Design review of a nanobody against a Phocaeicola S24 family peptidase

A strand glutamine stood out in this site on the S24 family peptidase from Phocaeicola: the starting nanobody hydrogen-bonded to it from CDR1, CDR3 and the framework. The site also offered an acidic loop and a hydrophobic patch.

Target sequence: MLSSESEKEEKLPSVNQTYEGAPYFNVDFIGGFDVIVNDQTRNPDFYINYPPYNQEGVVWCNLTGHSMEPEISNGDIIALREVTTPIQYLPAGEIYGIVTEEYRTVKRVRLSQKEGFVRLIPSNKSEEFCEQEIPISMILKVYAVLGSIRKFF

Starting nanobody: QVQLQESGGGLVQPGGSLRLSCAASGSTSSIVQTGWYRQAPGKQREQVATIFRKGVIDYADSVKGRFTISRDNAKNTVYLQMNSLKPEDTAVYYCNAVSRTRGGGISNSWGQGTQVTVSS

Computed backbone of the complex, before any changes:
């Protein structure tokens, strides 16, 4: 059967993306997600099937910390995809997971007016959290944060 | 756990100089960057200068060429030498340290602030 519907009745799902979804690992982005996701011996804990985020390379994990509240709460689940485009060409003002030589963090990212730097911008506007500028050379990996699941319980 | 104590603020005439100090104690080996921020009345706190563990330094444009951040690792102390001070530099200056947590993330520590007043 050809795609019997011309518009929105496409009922032939891609097997992996429709049935299983993207893998979820019960690990914290902050605590080493990038190491775990590359570990060939670690199996996903389960899969989250949300078709807009079932693209190849999408992985779900936990996020701890309060710097992105109220947009992402402590303990929420986030969808990530590694991006290889240099950070200065990525969409500005979006949320990224950043792996540096020293730590991991999730922030909104904008270019700095200073060449070779980016601004890491928390969503939480309390004085405890502040915008940081860091050198791009410090960044090892960048993940687009595609979305999140808010957990109330 | 990092505690920060600033010193060196005060009243100074335009064109004068001050040197601020920020002494860190506690889990200082976890610190990955230290810097100075300032907050003038009615304004948001803004970055002044940051020094990273590997020695990269970032200055706000408004202070570049007049302020110098430096670090003494043996004393766990960061300094801000402020020269050619202007009335616009009047603010409470805060020391900030960013530390790696055991979980791989970061935490911020702040000092209580030291007042710098530049007036004729």
């Amino acid at each position: 059967m050809l795609s019997s519907e011309s518009e929105k009745e496409e009922k032939l799902p891609s097997v992996n993306q429709t049935y299983e979804g993207a893998p979820y690992f019960n690990v914290d982005f902050i605590g080493g997600f990038d190491v775990i996701v590359n570990d060939q011996t670690r199996n996903p804990d389960f899969y989250i099937n949300y078709p807009p985020y079932n693209q190849e390379g999408v992985v779900w994990c936990n996020l701890t910390g309060h710097s992105m509240e109220p947009e992402i709460s402590n303990g929420d689940i986030i969808a990530l995809r590694e991006v290889t485009t240099p950070i200065q060409y990525l969409p500005a003002g979006e949320i990224y997971g950043i792996v540096t030589e020293e730590y991991r963090t999730v922030k909104r990212v904008r270019l700095s007016q200073k060449e070779g730097f980016v601004r890491l911008i928390p969503s939480n506007k309390s004085e405890e959290f502040c915008e940081q500028e860091i050198p791009i050379s410090m960044i090892l990996k960048v993940y687009a944060v595609l979305g999140s699941i808010r957990k109330f319980f | 756990q990092v505690q920060l104590q600033e010193s060196g603020g005060g009243l100074v005439q335009p064109g004068g100089s001050l040197r601020l100090s920020c002494a860190a104690s506690g889990s200082t080996s976890s610190i990955v960057q230290t810097g100075w921020y300032r907050q003038a009345p009615g304004k948001q706190r803004e970055q002044v200068a940051t020094i990273f563990r590997k020695g990269v330094i970032d200055y706000a444009d408004s202070v570049k060429g007049r302020f110098t951040i430096s670090r003494d690792n043996a004393k766990n102390t960061v300094y801000l030498q402020m020269n050619s001070l202007k009335p616009e530099d009047t603010a409470v200056y805060y020391c900030n340290a960013v530390s790696r947590t055991r979980g791989g993330g970061i935490s911020n520590s702040w000092g209580q602030g030291t007042q710098v007043t530049v007036s004729s």

All structures and changes in binding were computed, and none was checked by experiment. Numbering runs sequentially along each chain rather than by an antibody scheme, and residues are the binder's unless assigned to the target.

Round 1. The replacements were p.Asp58Leu, p.Tyr59Arg and p.Ile106Phe. In CDR2, Asp58 had formed a salt bridge and Tyr59 a backbone hydrogen bond with target Lys114, while Ile106 in CDR3 lay against target Tyr103. Introducing them gave looser predicted binding. The pose shifted, and although Phe106 reached further, to target Thr105, Lys107 and Gln132, both links to target Lys114 disappeared, as did the bond from Asn108 to target Gln132. These polar losses may have outweighed the added packing, but no single replacement could be blamed.

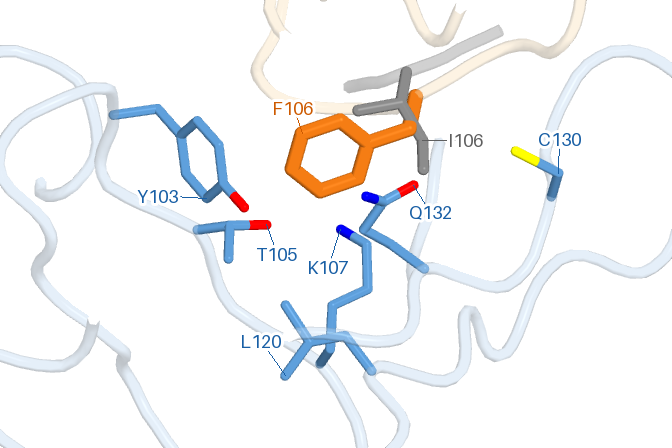
The p.Ile106Phe site with the old binder laid onto the new pose, showing the old side chain in gray, the new in orange, and target Tyr103, Thr105, Lys107, Cys130 and Gln132 in blue. In every panel, a dashed line is a polar contact in that particular model; the text follows the consensus of the predictions, so the two can differ.

Round 2. In CDR3, p.Gly104Glu replaced a glycine whose backbone bonded to that of target Arg104. With it in the binder, predicted affinity held, and the starting design remained the running best. Glu104 bonded instead to the backbone of target His66 and Ser67, apparently an even trade.

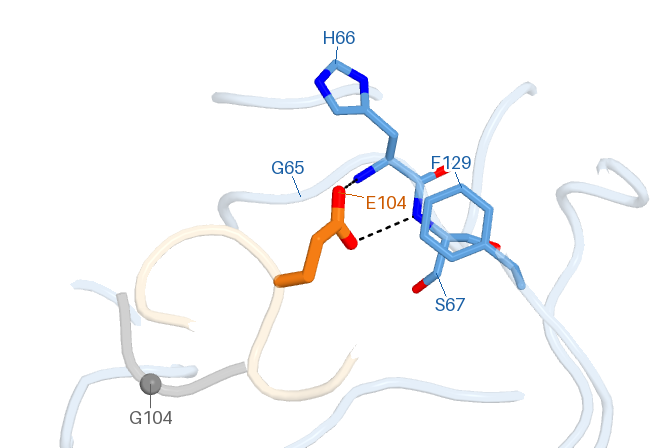
The p.Gly104Glu site with target Gly65, His66, Ser67 and Phe129, the old binder laid onto the new pose.

Round 3. In CDR1, p.Gln33Met replaced an amide hydrogen-bonded to target Gln132. Our model estimated that this diminished binding. Met33 rested against target Tyr103, but a nonpolar contact probably could not make up for the lost bond.

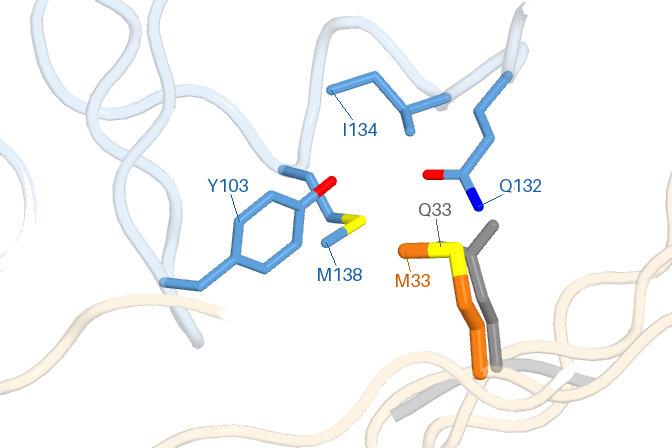
The p.Gln33Met site with target Tyr103, Gln132, Ile134 and Met138.

Round 4. The replacement p.Arg100Met removed a CDR3 charge that only grazed target Glu102. If it were made, binding would be expected to suffer severely. No reliable pose emerged. The slight original contact did not explain so large an effect, though attraction to the acidic loop may have mattered.

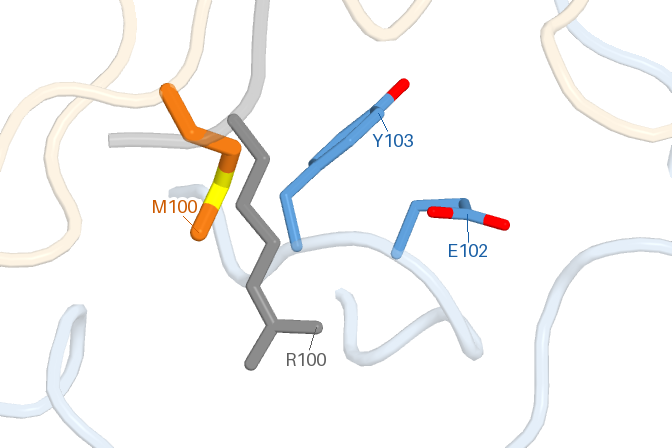
The p.Arg100Met site with target Glu102 and Tyr103.

Round 5. Next, p.Arg100Phe put an aromatic ring in place of the same arginine near target Glu102. As a result, the modelled interaction was badly undermined. Again the binder could not be placed with confidence, suggesting that hydrophobic bulk was no substitute for the charge.

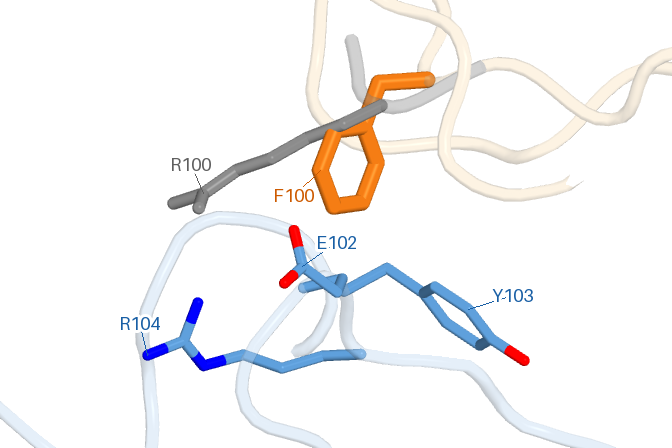
The p.Arg100Phe site with target Glu102, Tyr103 and Arg104.

Round 6. This round combined p.Gln33Asp, p.Val56Ile and p.Gly105Thr. Gln33 had bonded to target Gln132, Val56 in CDR2 had brushed target Phe117 and Pro135, and Gly105 in CDR3 had skimmed target Ile30, Tyr103 and Arg104. On introducing them, we saw much looser predicted binding. There was no dependable pose to interpret. Extra negative charge near an acidic site or a less flexible CDR3 could have contributed.

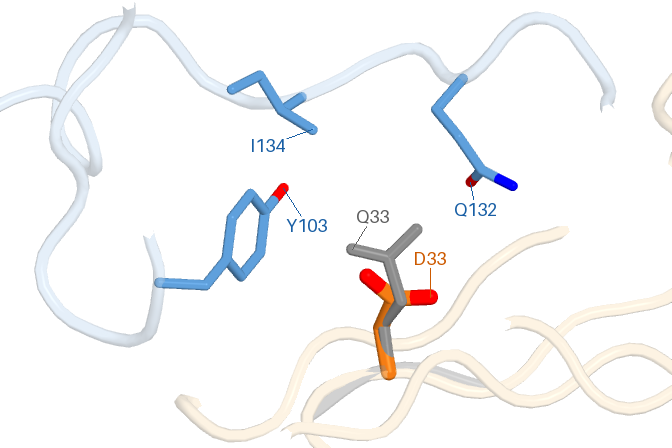
The p.Gln33Asp site with target Tyr103, Gln132 and Ile134, the variant laid onto the earlier design's pose.

Round 7. The replacement p.Ile106Val shortened the side chain lying against target Tyr103. When it went in, computed affinity stayed about level, and it was not kept. Valine preserved the contact, so the extra carbon of isoleucine seemed dispensable.

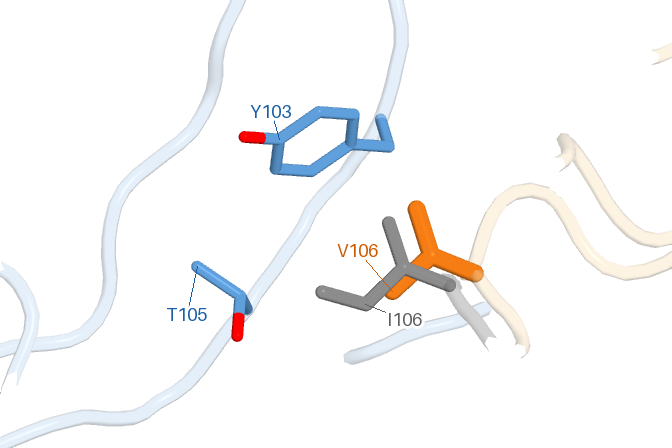
The p.Ile106Val site with target Tyr103 and Thr105.

Round 8. Here p.Phe52Trp, p.Ile57Arg and p.Gly105Pro came together. In CDR2, Phe52 had covered the hydrophobic patch of target Ile134, Pro135 and Met138, and Ile57 had no lasting contact. Gly105 had lightly met target Ile30, Tyr103 and Arg104. Our model estimated that the set greatly diminished binding. It found no trustworthy pose. Tryptophan may have crowded the patch, or proline distorted CDR3, but neither was tested alone.

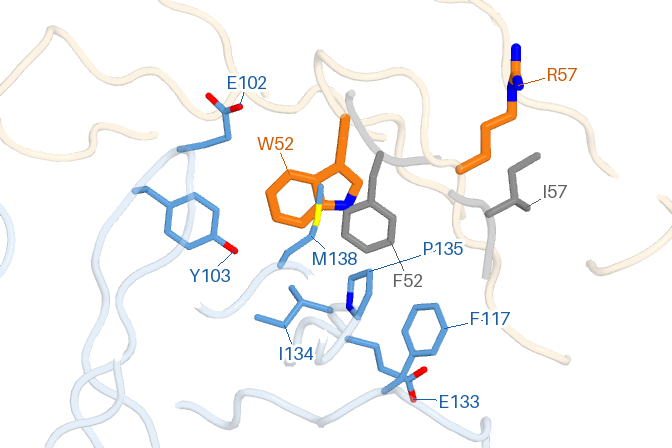
The p.Phe52Trp and p.Ile57Arg sites with target Phe117, Glu133, Ile134, Pro135 and Met138.

Round 9. The replacement p.Asp58Asn neutralized an aspartate that touched target Phe117 and paired with target Lys114, but also sat near target Glu133. If it were made, binding would be expected to improve, and this variant became the running best. Asn58 retained the packing and hydrogen-bonded to both target Lys114 and Glu133. The amide probably relieved charge repulsion while still serving polar neighbours, which the leucine of round 1 could not do.

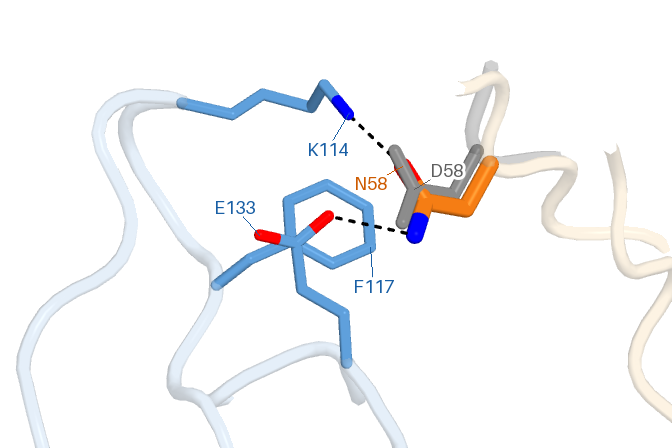
The p.Asp58Asn site with target Lys114, Phe117 and Glu133.

Round 10. On that background, p.Gly104Thr added a branched side chain where the backbone bonded to target Arg104. The change weakened the predicted interaction. Thr104 lost the bond and only grazed target Ile30. Unlike glutamate in round 2, it apparently gained too little in return.

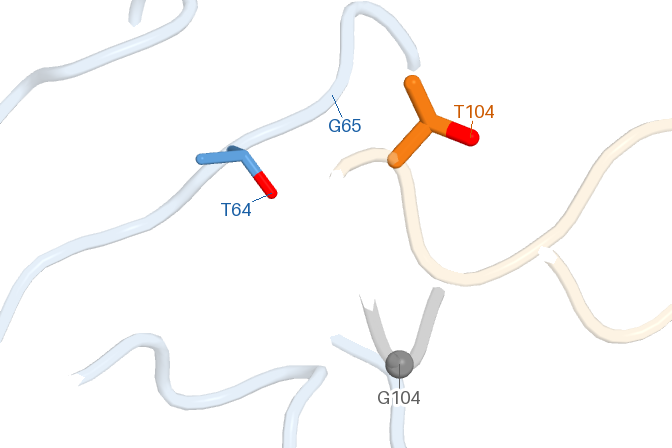
The p.Gly104Thr site with target Thr64 and Gly65, the old binder laid onto the new pose.

Round 11. The replacements were p.Val56Phe, p.Val98Phe and p.Arg100Phe. Val56 had lightly touched target Phe117 and Pro135, Val98 in CDR3 had brushed target Gln132, and Arg100 now formed a salt bridge with target Glu102. Introducing the rings loosened computed binding. Phe56 settled on target Pro135, Phe98 on target Cys130 and Gln132, and Phe100 on target Glu102. Losing the salt bridge was a plausible cause, in line with round 5, though the effects were not separated.

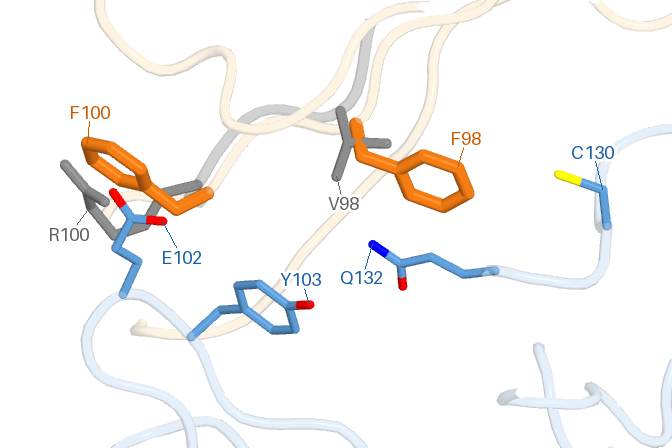
The p.Arg100Phe and p.Val98Phe sites with target Glu102, Tyr103, Cys130 and Gln132.

Round 12. The replacement p.Tyr59Phe took the hydroxyl from a residue whose backbone bonded to target Lys114. With it in place, predicted affinity held, and tyrosine was retained. The bond survived, presumably because it did not involve the side chain.

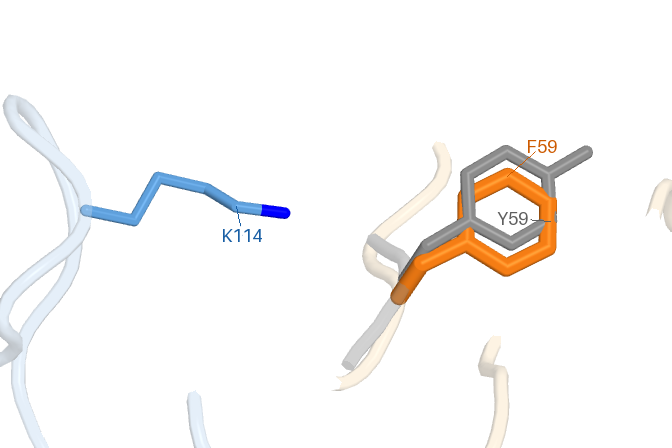
The p.Tyr59Phe site with target Lys114.

Round 13. In CDR3, p.Asn108Tyr enlarged a residue that by now made only glancing contact with target Glu128 and Gln132. Our model estimated that this boosted binding, and it joined Asn58 in the running best. Tyr108 lay against target Phe129, Cys130 and Gln132 and hydrogen-bonded to the last. The ring likely filled space that asparagine had left open, outweighing the loss of contacts from framework Arg45 to target Glu127 and Cys130.

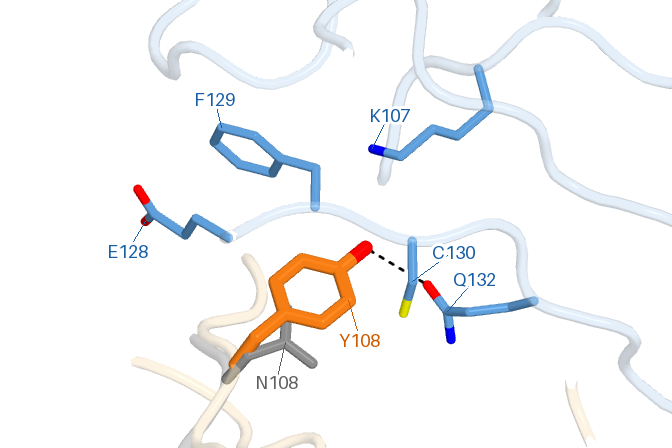
The p.Asn108Tyr site with target Glu128, Phe129, Cys130 and Gln132.

Round 14. The replacement p.Arg100Glu reversed the charge paired with target Glu102. If it were made, binding would be heavily compromised, according to the prediction. Glu100 scarcely reached that residue, and Tyr108 lost contact with target Cys130. Together with rounds 4 and 5, this suggested a need for positive charge facing the acidic loop.

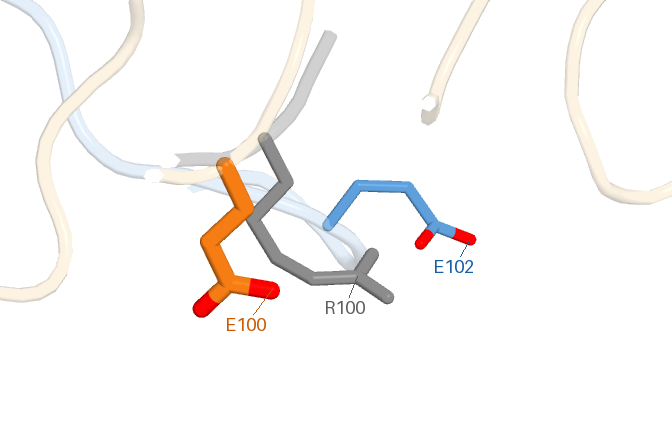
The p.Arg100Glu site with target Glu102.

Round 15. The replacement p.Tyr59Phe was tried on the Tyr108 background, where Tyr59 still bonded through its backbone to target Lys114. It left the modelled interaction essentially undisturbed and was not carried forward. The bond persisted, again implying that the hydroxyl contributed little.

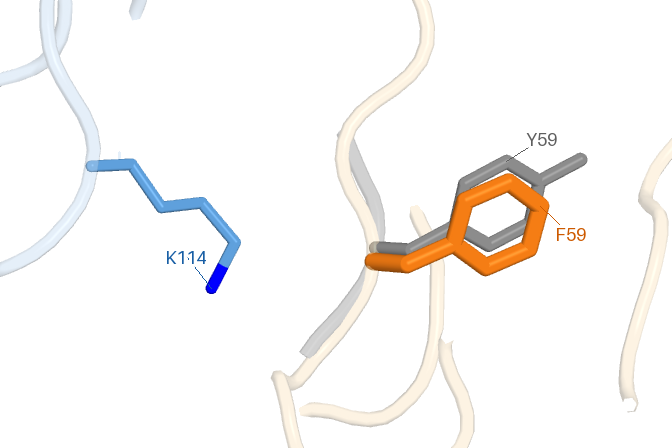
The p.Tyr59Phe site beside target Lys114.

Round 16. Together, p.Gln33Asn, p.Val98Ala and p.Ile106Val shortened side chains in CDR1 and CDR3. Gln33 by now only brushed target Tyr103, Gln132 and Ile134, Val98 grazed target Gln132, and Ile106 rested on target Tyr103. Introducing them gave tighter predicted binding, and all were carried into the running best. Asn33, framework Tyr37 and Asn96 in CDR3 gained hydrogen bonds to target Gln132, while Tyr108 lost its own, along with its contact to target Phe129. Ala98 and Val106 kept their predecessors' contacts. Smaller side chains may have let polar groups close around the target glutamine. The credit belonged to the set, although Val106 alone had been neutral in round 7.

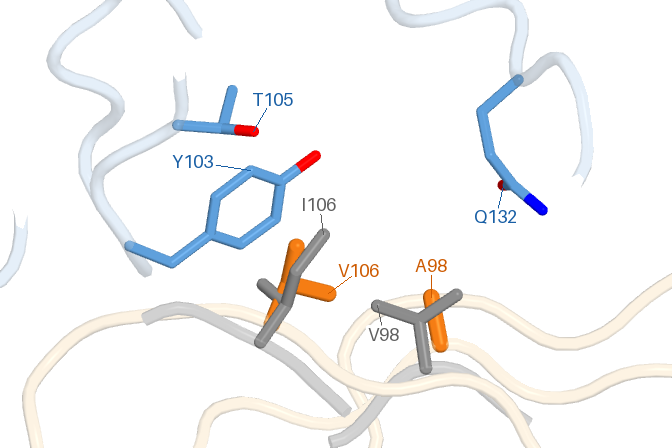
The p.Ile106Val and p.Val98Ala sites with target Tyr103, Thr105 and Gln132.

Round 17. The replacement p.Asn96Ser exchanged an amide bonded to target Gln132 for a hydroxyl. When it went into the binder, predicted affinity fell sharply, so asparagine stayed. Ser96 made no lasting contact with the target, probably because it was too short to reach.

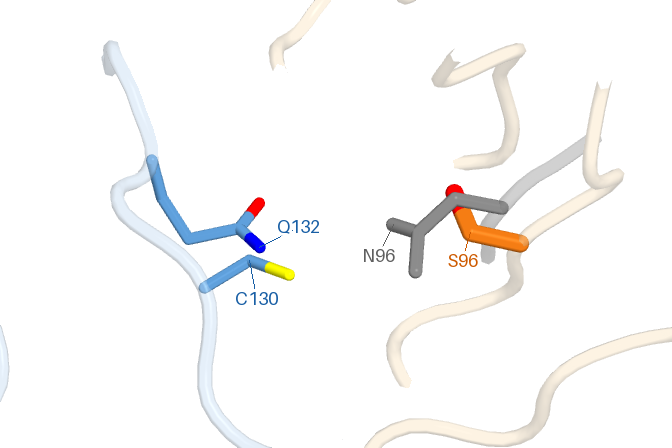
The p.Asn96Ser site with target Cys130 and Gln132.

The overall best design came from round 16 and carried p.Gln33Asn, p.Asp58Asn, p.Val98Ala, p.Ile106Val and p.Asn108Tyr. It was predicted to bind far better than the starting nanobody, with a confidently modelled interface.

Final nanobody: QVQLQESGGGLVQPGGSLRLSCAASGSTSSIVNTGWYRQAPGKQREQVATIFRKGVINYADSVKGRFTISRDNAKNTVYLQMNSLKPEDTAVYYCNAASRTRGGGVSYSWGQGTQVTVSS

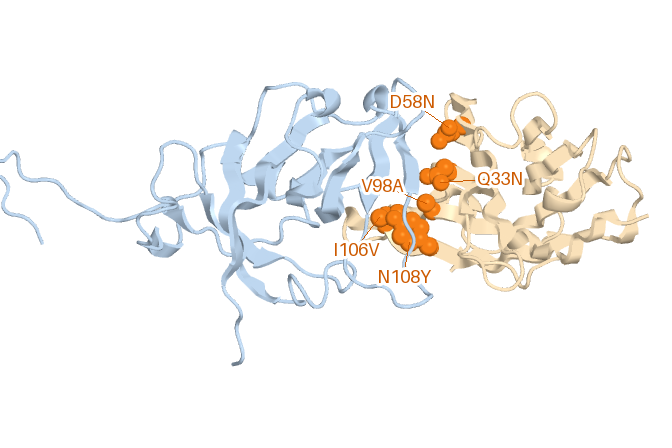
The whole final complex, with the target in pale blue, the binder in pale orange and the side chains that differ from the start as orange spheres.

The predictions favored a binder that surrounded target Gln132 with neutral hydrogen-bonding side chains, here Asn33, Tyr37 and Asn96, and set the rings of Tyr108 and Trp110 against target Cys130. They favored positive charge at the acidic loop, where Arg53 and Arg100 paired with target Glu102 and Lys54 with target Glu101, though only Arg100 was varied. Between target Lys114 and Glu133, position 58 did best with a neutral amide. Phe52 and Val56 supplied hydrophobic packing around target Pro135, and either valine or isoleucine at 106 suited target Tyr103. The changes to avoid, by these predictions, were removing or reversing the charge at 100, shortening Asn96 to serine, putting methionine at 33, and giving up the backbone bond of Gly104 without compensating contacts.